# Refining a minibinder against an HK97 gp10 family phage protein

The starting design was an 80-residue minibinder with three helices. Its target was an HK97 gp10 family phage protein from Armatimonadota, or possibly one domain of it. All structures and binding effects described here were computed, and none was tested experimentally.

Target: MPEEHDLVSMGVAAALARELASDAKEFVPGLCRVLQQGLPESTEVILSGGFLSRKTVSGVRVSLGDFQYEIDSGAKGQIRATRTHVVRGISLKSEPLDIETWIEEVGAAIEERMRSNARTKAALSGLLNL

Starting design: DRALEVIDEGLEKAKKYGNEKAYKILEELKKEVEKLKKSGNKEKLKYAAAFTLLIAIIILAIIKLQEEEEEEKKKKKKNN

The binder's third helix lay along a largely helical target surface. Its Tyr47 and Phe51 settled around target Phe27, while a stripe of leucines and isoleucines continued past target Ile103, Ile110 and Met114. Farther along, binder Lys64, Glu68 and Glu69 formed salt bridges with target Glu111, Arg115 and Lys121, respectively.

Each round mutated the parent sequence, meaning the best design so far. Mutated residues always belong to the binder, and the partners they touch belong to the target.

## Round 1

Phe51 to His, Leu65 to Val and Glu68 to Arg came together. Phe51 had packed against target Leu16, Phe27, Gly30, Leu31 and Val34, Leu65 against Met114, Arg115 and Lys121, and Glu68 had paired with Arg115.

After these mutations, predicted affinity fell below that of the parent sequence. Val65 kept its partners, but His51 retained only Phe27 and Gly30, and Arg68 merely grazed Arg115. Poorer hydrophobic packing and the lost salt bridge may both have contributed.

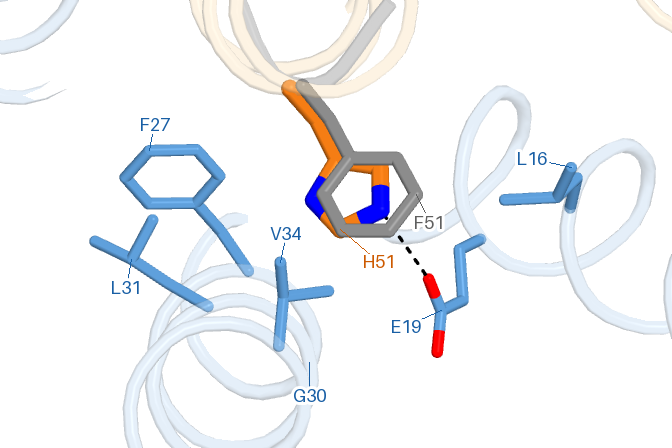
Phe51 to His near target Leu16, Phe27, Leu31 and Val34, with the old side chain gray, the new one orange and target residues blue. Here and below, any dashes link polar atoms that lie close in one sampled model; the description keeps to bonds found in a majority of the models.

## Round 2

This round combined Lys21 to Arg, Leu29 to Glu and Leu54 to Val. Lys21 had brushed target Asn129 and Leu130, Leu29 had no steady partner, and Leu54 had rested on Ile103.

Predicted binding worsened sharply. No reliable bound arrangement emerged, so there were no new contacts to interpret and no single mutation could be blamed.

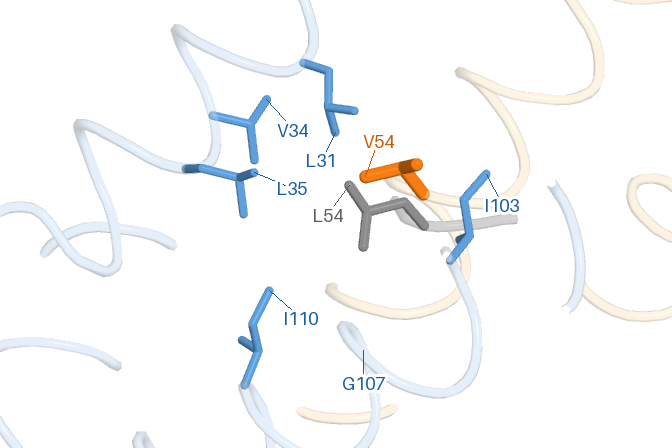
Leu54 to Val near target Leu31, Val34, Ile103 and Ile110.

## Round 3

Lys21, at the fringe beside target Asn129 and Leu130, was mutated to Trp alone.

The variant was modeled as a severely compromised binder, again without a dependable placement. Lysine's faint contacts did not explain so large an effect, though a rigid ring may fit poorly where a flexible chain can bend away.

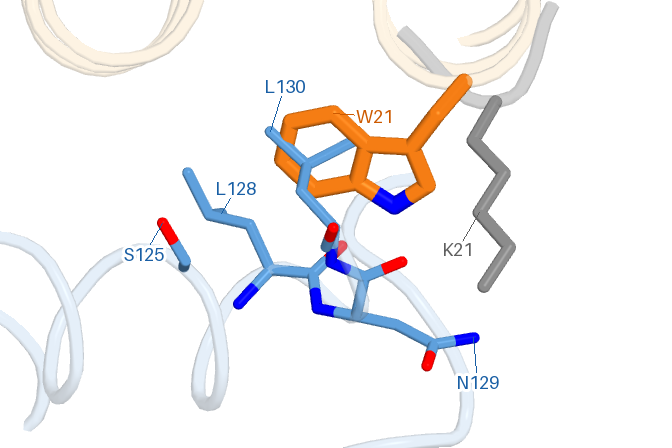
Lys21 to Trp, overlaid on the parent's pose, near target Leu128, Asn129 and Leu130.

## Round 4

Lys24, which had no lasting contact with the target, was mutated to Ala.

Predicted target engagement was comparable to that of the parent sequence, which was retained. Ala24 found no partner either, suggesting that this side chain contributed little.

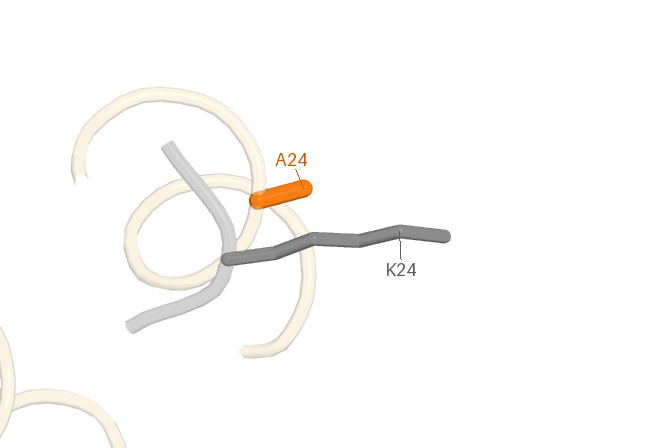
Lys24 to Ala, with no target residue near enough to draw.

## Round 5

Ala22 to Leu, Leu53 to Glu and Leu65 to Tyr were combined. Ala22 had skimmed target Leu130, Leu53 had packed on Glu100 and Ile103, and Leu65 on Met114, Arg115 and Lys121.

The model indicated a loss of affinity relative to the parent sequence. Leu22 settled against Leu130, but binder Ile25 lost that contact. Glu53 brought negative charge close to target Glu104, and Tyr65 lost Met114. Repulsion and disturbed packing were both plausible causes.

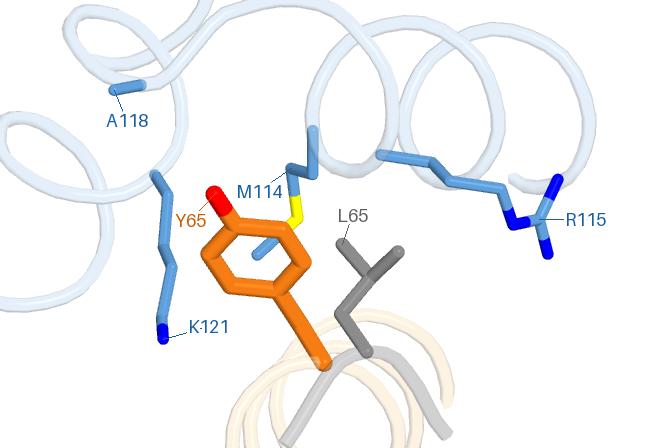
Leu65 to Tyr near target Met114, Arg115 and Lys121.

## Round 6

Lys21 was mutated to Phe, altering the light contact with target Asn129 and Leu130.

Computed binding deteriorated greatly. Phe21 only brushed the same residues, while binder Arg2 and Ile57 stopped packing on target Glu104. The local contacts offered little explanation, but the Trp and Phe results together suggested that this position tolerated aromatic rings poorly.

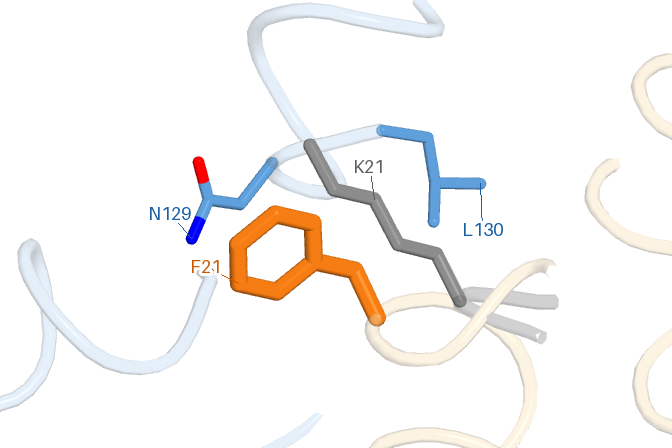
Lys21 to Phe beside target Asn129 and Leu130.

## Round 7

Arg2 to His, Leu54 to Ile and Ala61 to Asp came together. Arg2 had formed a salt bridge with target Glu104, Leu54 had touched Ile103, and Ala61 had touched Glu111.

This variant was predicted to be a far weaker binder, and the model could not place it convincingly. Removing a positive charge beside one glutamate and adding a negative charge beside another may have hurt, as may the altered branching at position 54.

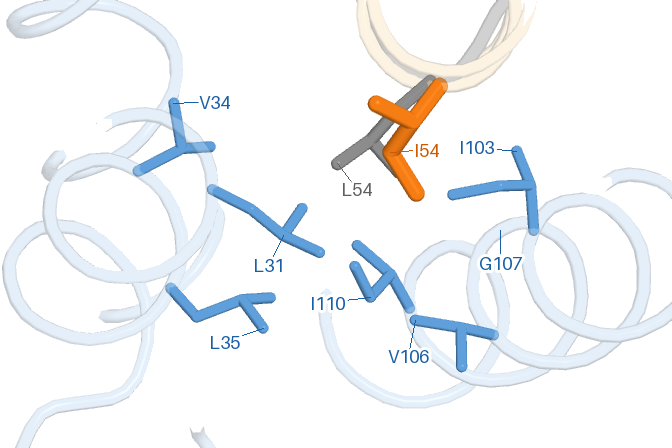
Leu54 to Ile near target Leu31, Val34, Ile103 and Ile110.

## Round 8

The mutations were Leu29 to Phe, Glu32 to Trp and Tyr47 to His. Neither Leu29 nor Glu32 had a steady partner, whereas Tyr47 had packed on target Ala24, Phe27, Ile79 and Ile99.

Modeled engagement stayed about level, and the parent sequence stood. Phe29 reached Ala17, and Trp32 covered Ala17 and Ala21. His47 kept only Phe27 and Ile79, and binder Lys64 lost its salt bridge to Glu111. Gains and losses may have canceled.

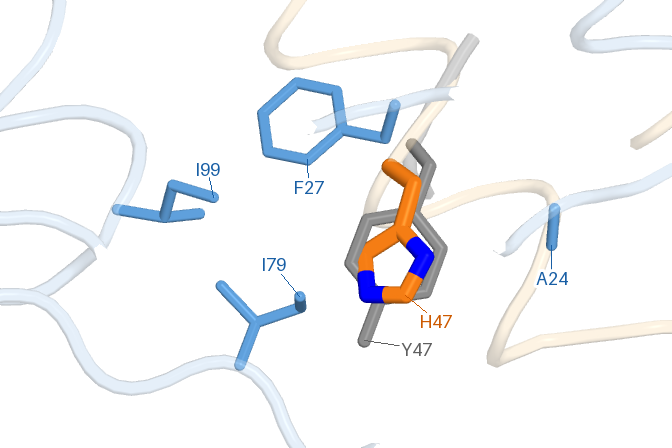
Tyr47 to His near target Ala24, Phe27, Ile79 and Ile99.

## Round 9

Leu54, which had rested on target Ile103, was mutated to Tyr.

Predicted affinity dropped far below that of the parent sequence. Tyr54 touched Leu31, Val34, Leu35, Ile103 and Ile110, while binder Phe51 lost Val34. The larger ring probably crowded this hydrophobic pocket and brought a polar hydroxyl into it. More contacts did not mean a better fit.

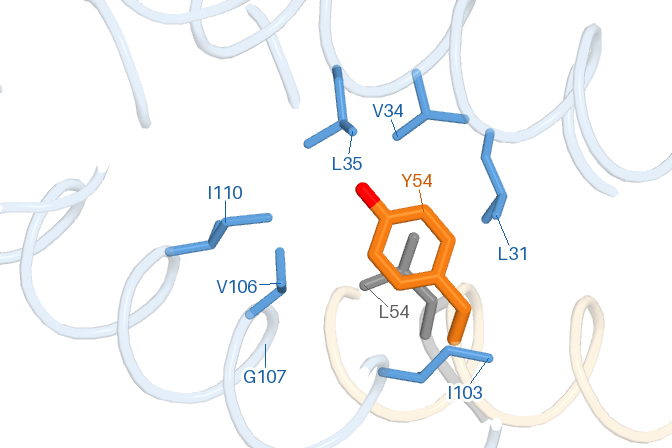
Leu54 to Tyr among target Leu31, Val34, Leu35, Ile103 and Ile110.

## Round 10

Glu32, which lacked a steady target contact, was mutated to Tyr.

Predicted binding held, and the mutation was not adopted. Tyr32 packed on target Ala17 and Arg18 and hydrogen-bonded to the backbone of Ala17 and Ala21. At this edge of the interface, such bonds may simply have replaced bonds to water.

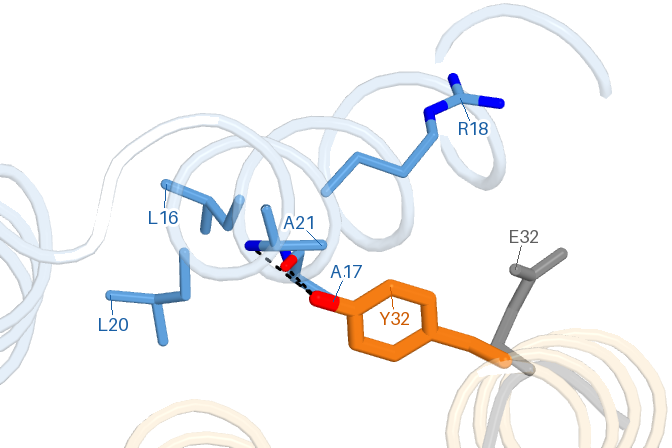
Glu32 to Tyr near target Ala17, Arg18 and Ala21.

## Round 11

Glu28, another second-helix residue without a steady partner, was mutated to Phe.

The variant behaved as an improved binder in the model and became the parent sequence. Phe28 packed on target Ala14 and Arg18. Alanine's small side chain leaves room for a ring to lie against a helix, so the likely benefit was newly buried nonpolar surface.

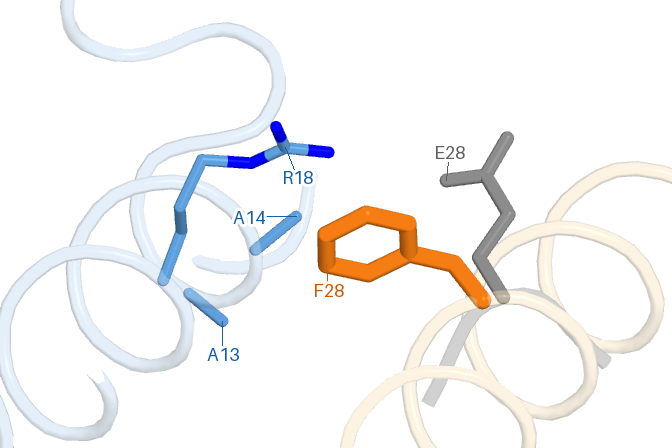
Glu28 to Phe near target Ala13, Ala14 and Arg18.

## Round 12

Ala48 to Thr, Gln66 to Asp and Lys74 to Ala were combined. Ala48 had packed on target Leu20, Gln66 had grazed Lys121, and Lys74 had no regular partner.

Predicted engagement improved, and all three mutations joined Phe28 in the new parent sequence. Thr48 hydrogen-bonded to the backbone of Leu20, Asp66 formed a salt bridge with Lys121, and Ala74 stayed clear of the target. The new polar interactions were plausible contributors, though their shares could not be separated.

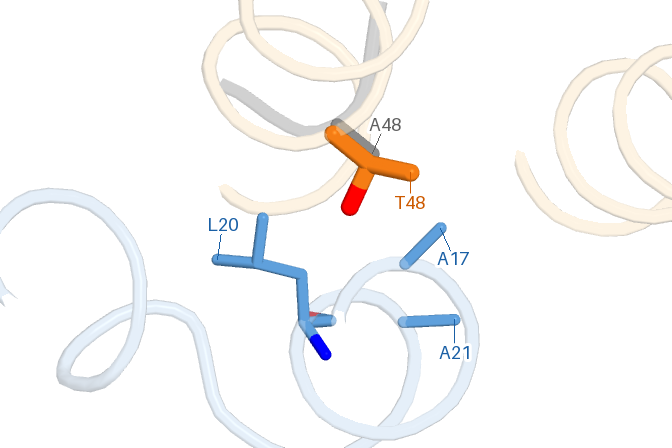
Ala48 to Thr near target Ala17, Leu20 and Ala21.

## Round 13

This round joined Arg2 to Lys, Lys21 to Asn and Lys24 to Ala. In the current parent, Arg2 paired with target Glu104, Lys21 packed on Leu130, and Lys24 brushed Met10.

These mutations brought a predicted loss of affinity. Lys2 touched Glu100 and Glu104 without a salt bridge, and Asn21 traded Leu130 for a hydrogen bond to the backbone of Asn129. Ala24 still brushed Met10 and had earlier appeared neutral, making the other two mutations likelier causes.

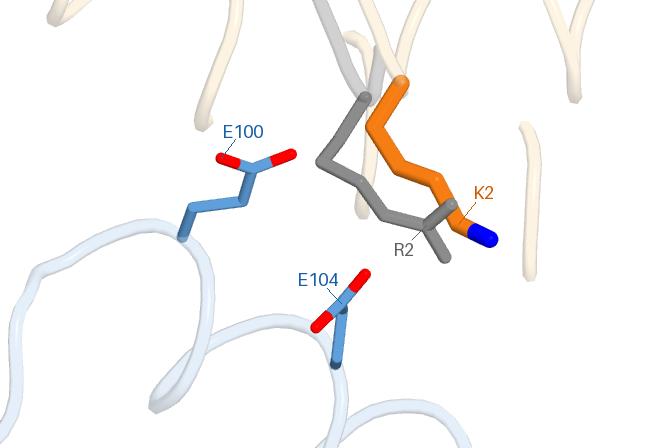
Arg2 to Lys near target Glu100 and Glu104.

## Round 14

Leu36 to Phe, Tyr47 to Ile and Ala61 to Glu came together. Leu36 had touched target Ala21, Tyr47 had covered Phe27, Ile79 and Ile99, and Ala61 had met Glu111.

Modeled binding worsened, so the parent sequence remained. Phe36 kept Ala21, while Ile47 gained Ala24 but lost Ile99. Glu61 formed a salt bridge with Arg115 yet sat close to the like-charged Glu111. That repulsion or the missing aromatic ring may have outweighed the new pairing.

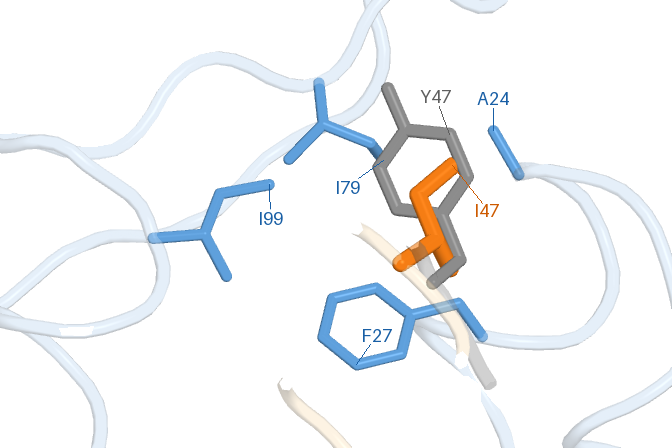
Tyr47 to Ile near target Ala24, Phe27, Ile79 and Ile99.

## Round 15

Tyr47 to Trp, Phe51 to His and Leu53 to Val were combined. Tyr47 and Phe51 had flanked target Phe27, with Phe51 also filling the patch from Leu16 to Val34. Leu53 had touched Glu100 and Ile103.

The variant was computed to be a badly compromised binder. Trp47 kept tyrosine's partners and added Ala24, while Val53 lost Glu100. His51 hydrogen-bonded to the backbone of Phe27 but lost Leu16, Ala17 and Val34. As in round 1, histidine seemed a poor match for this greasy patch, although it was never tested alone.

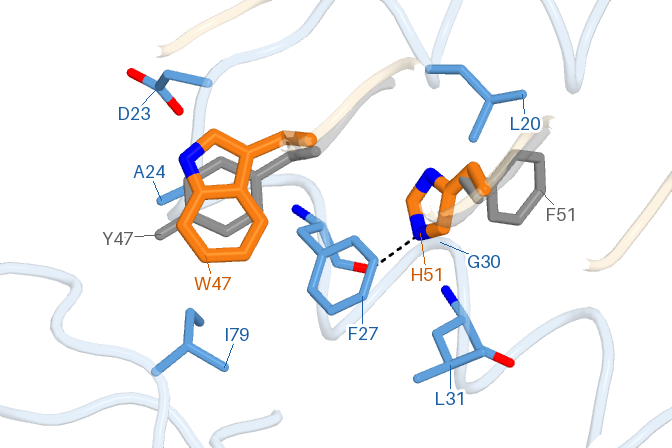
Phe51 to His and Tyr47 to Trp near target Leu20, Phe27, Leu31 and Ile79.

## Round 16

Asp66, which formed a salt bridge with target Lys121, was mutated to Gly.

Predicted engagement was reduced relative to the parent sequence. Gly66 hardly reached Lys121. This supported a role for the salt bridge, although glycine also tends to destabilize helices.

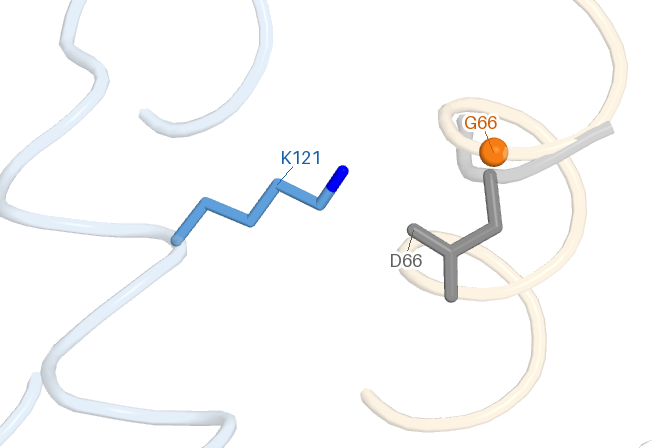
Asp66 to Gly beside target Lys121.

## Round 17

Leu29, in glancing contact with target Ala17, was mutated to His.

Predicted affinity declined, and the parent sequence was kept. His29 only skimmed Ala13 and Ala17. Elsewhere, binder Ile25 lost target Met10, Phe28 lost Leu7, and Ile55 lost Val34. A hydrophobic residue here may have helped position its neighbors, consistent with phenylalanine's apparent tolerance in round 8.

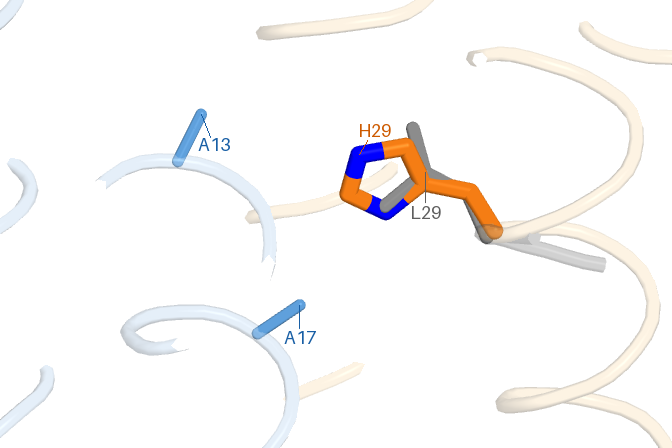
Leu29 to His near target Ala13 and Ala17.

## The final design

The best design came from round 12 and carried Glu28 to Phe, Ala48 to Thr, Gln66 to Asp and Lys74 to Ala. It was predicted to bind far better than the start, with a confidently modeled interface in which Phe28 lay against target Leu7, Met10 and Ala14.

Final design: DRALEVIDEGLEKAKKYGNEKAYKILEFLKKEVEKLKKSGNKEKLKYTAAFTLLIAIIILAIIKLDEEEEEEKAKKKKNN

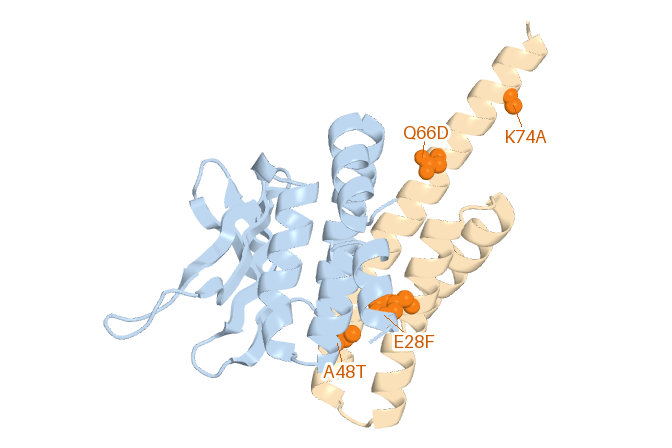
The final complex, with the target pale blue, the binder pale orange and side chains that differ from the start as orange spheres.

## What this target wants

The predictions favored a well-fitted hydrophobic stripe along the binder's third helix. Phe51 and Tyr47 supplied rings around target Phe27, leucine suited position 54 beside Ile103, and Ile55, Ile58, Ile62 and Leu65 extended the packing toward Leu128 and Met114. On the second helix, the models favored phenylalanine at 28, a hydrophobic residue at 29 and lysine at 21.

Around that core, the favored design matched the target's polar groups. Binder Arg2 and Lys64 faced Glu104 and Glu111, binder Asp66, Glu68 and Glu69 faced Lys121 and Arg115, and Thr48 bonded to the backbone of Leu20.

The predictions argued against aromatic rings at 21, histidine at 29, tyrosine at 54 and glycine at 66. Less firmly, because the mutations came in groups, they disfavored histidine at 51, valine or isoleucine at 54, replacing Arg2, and acidic residues at 53 or 61 beside the target's glutamates.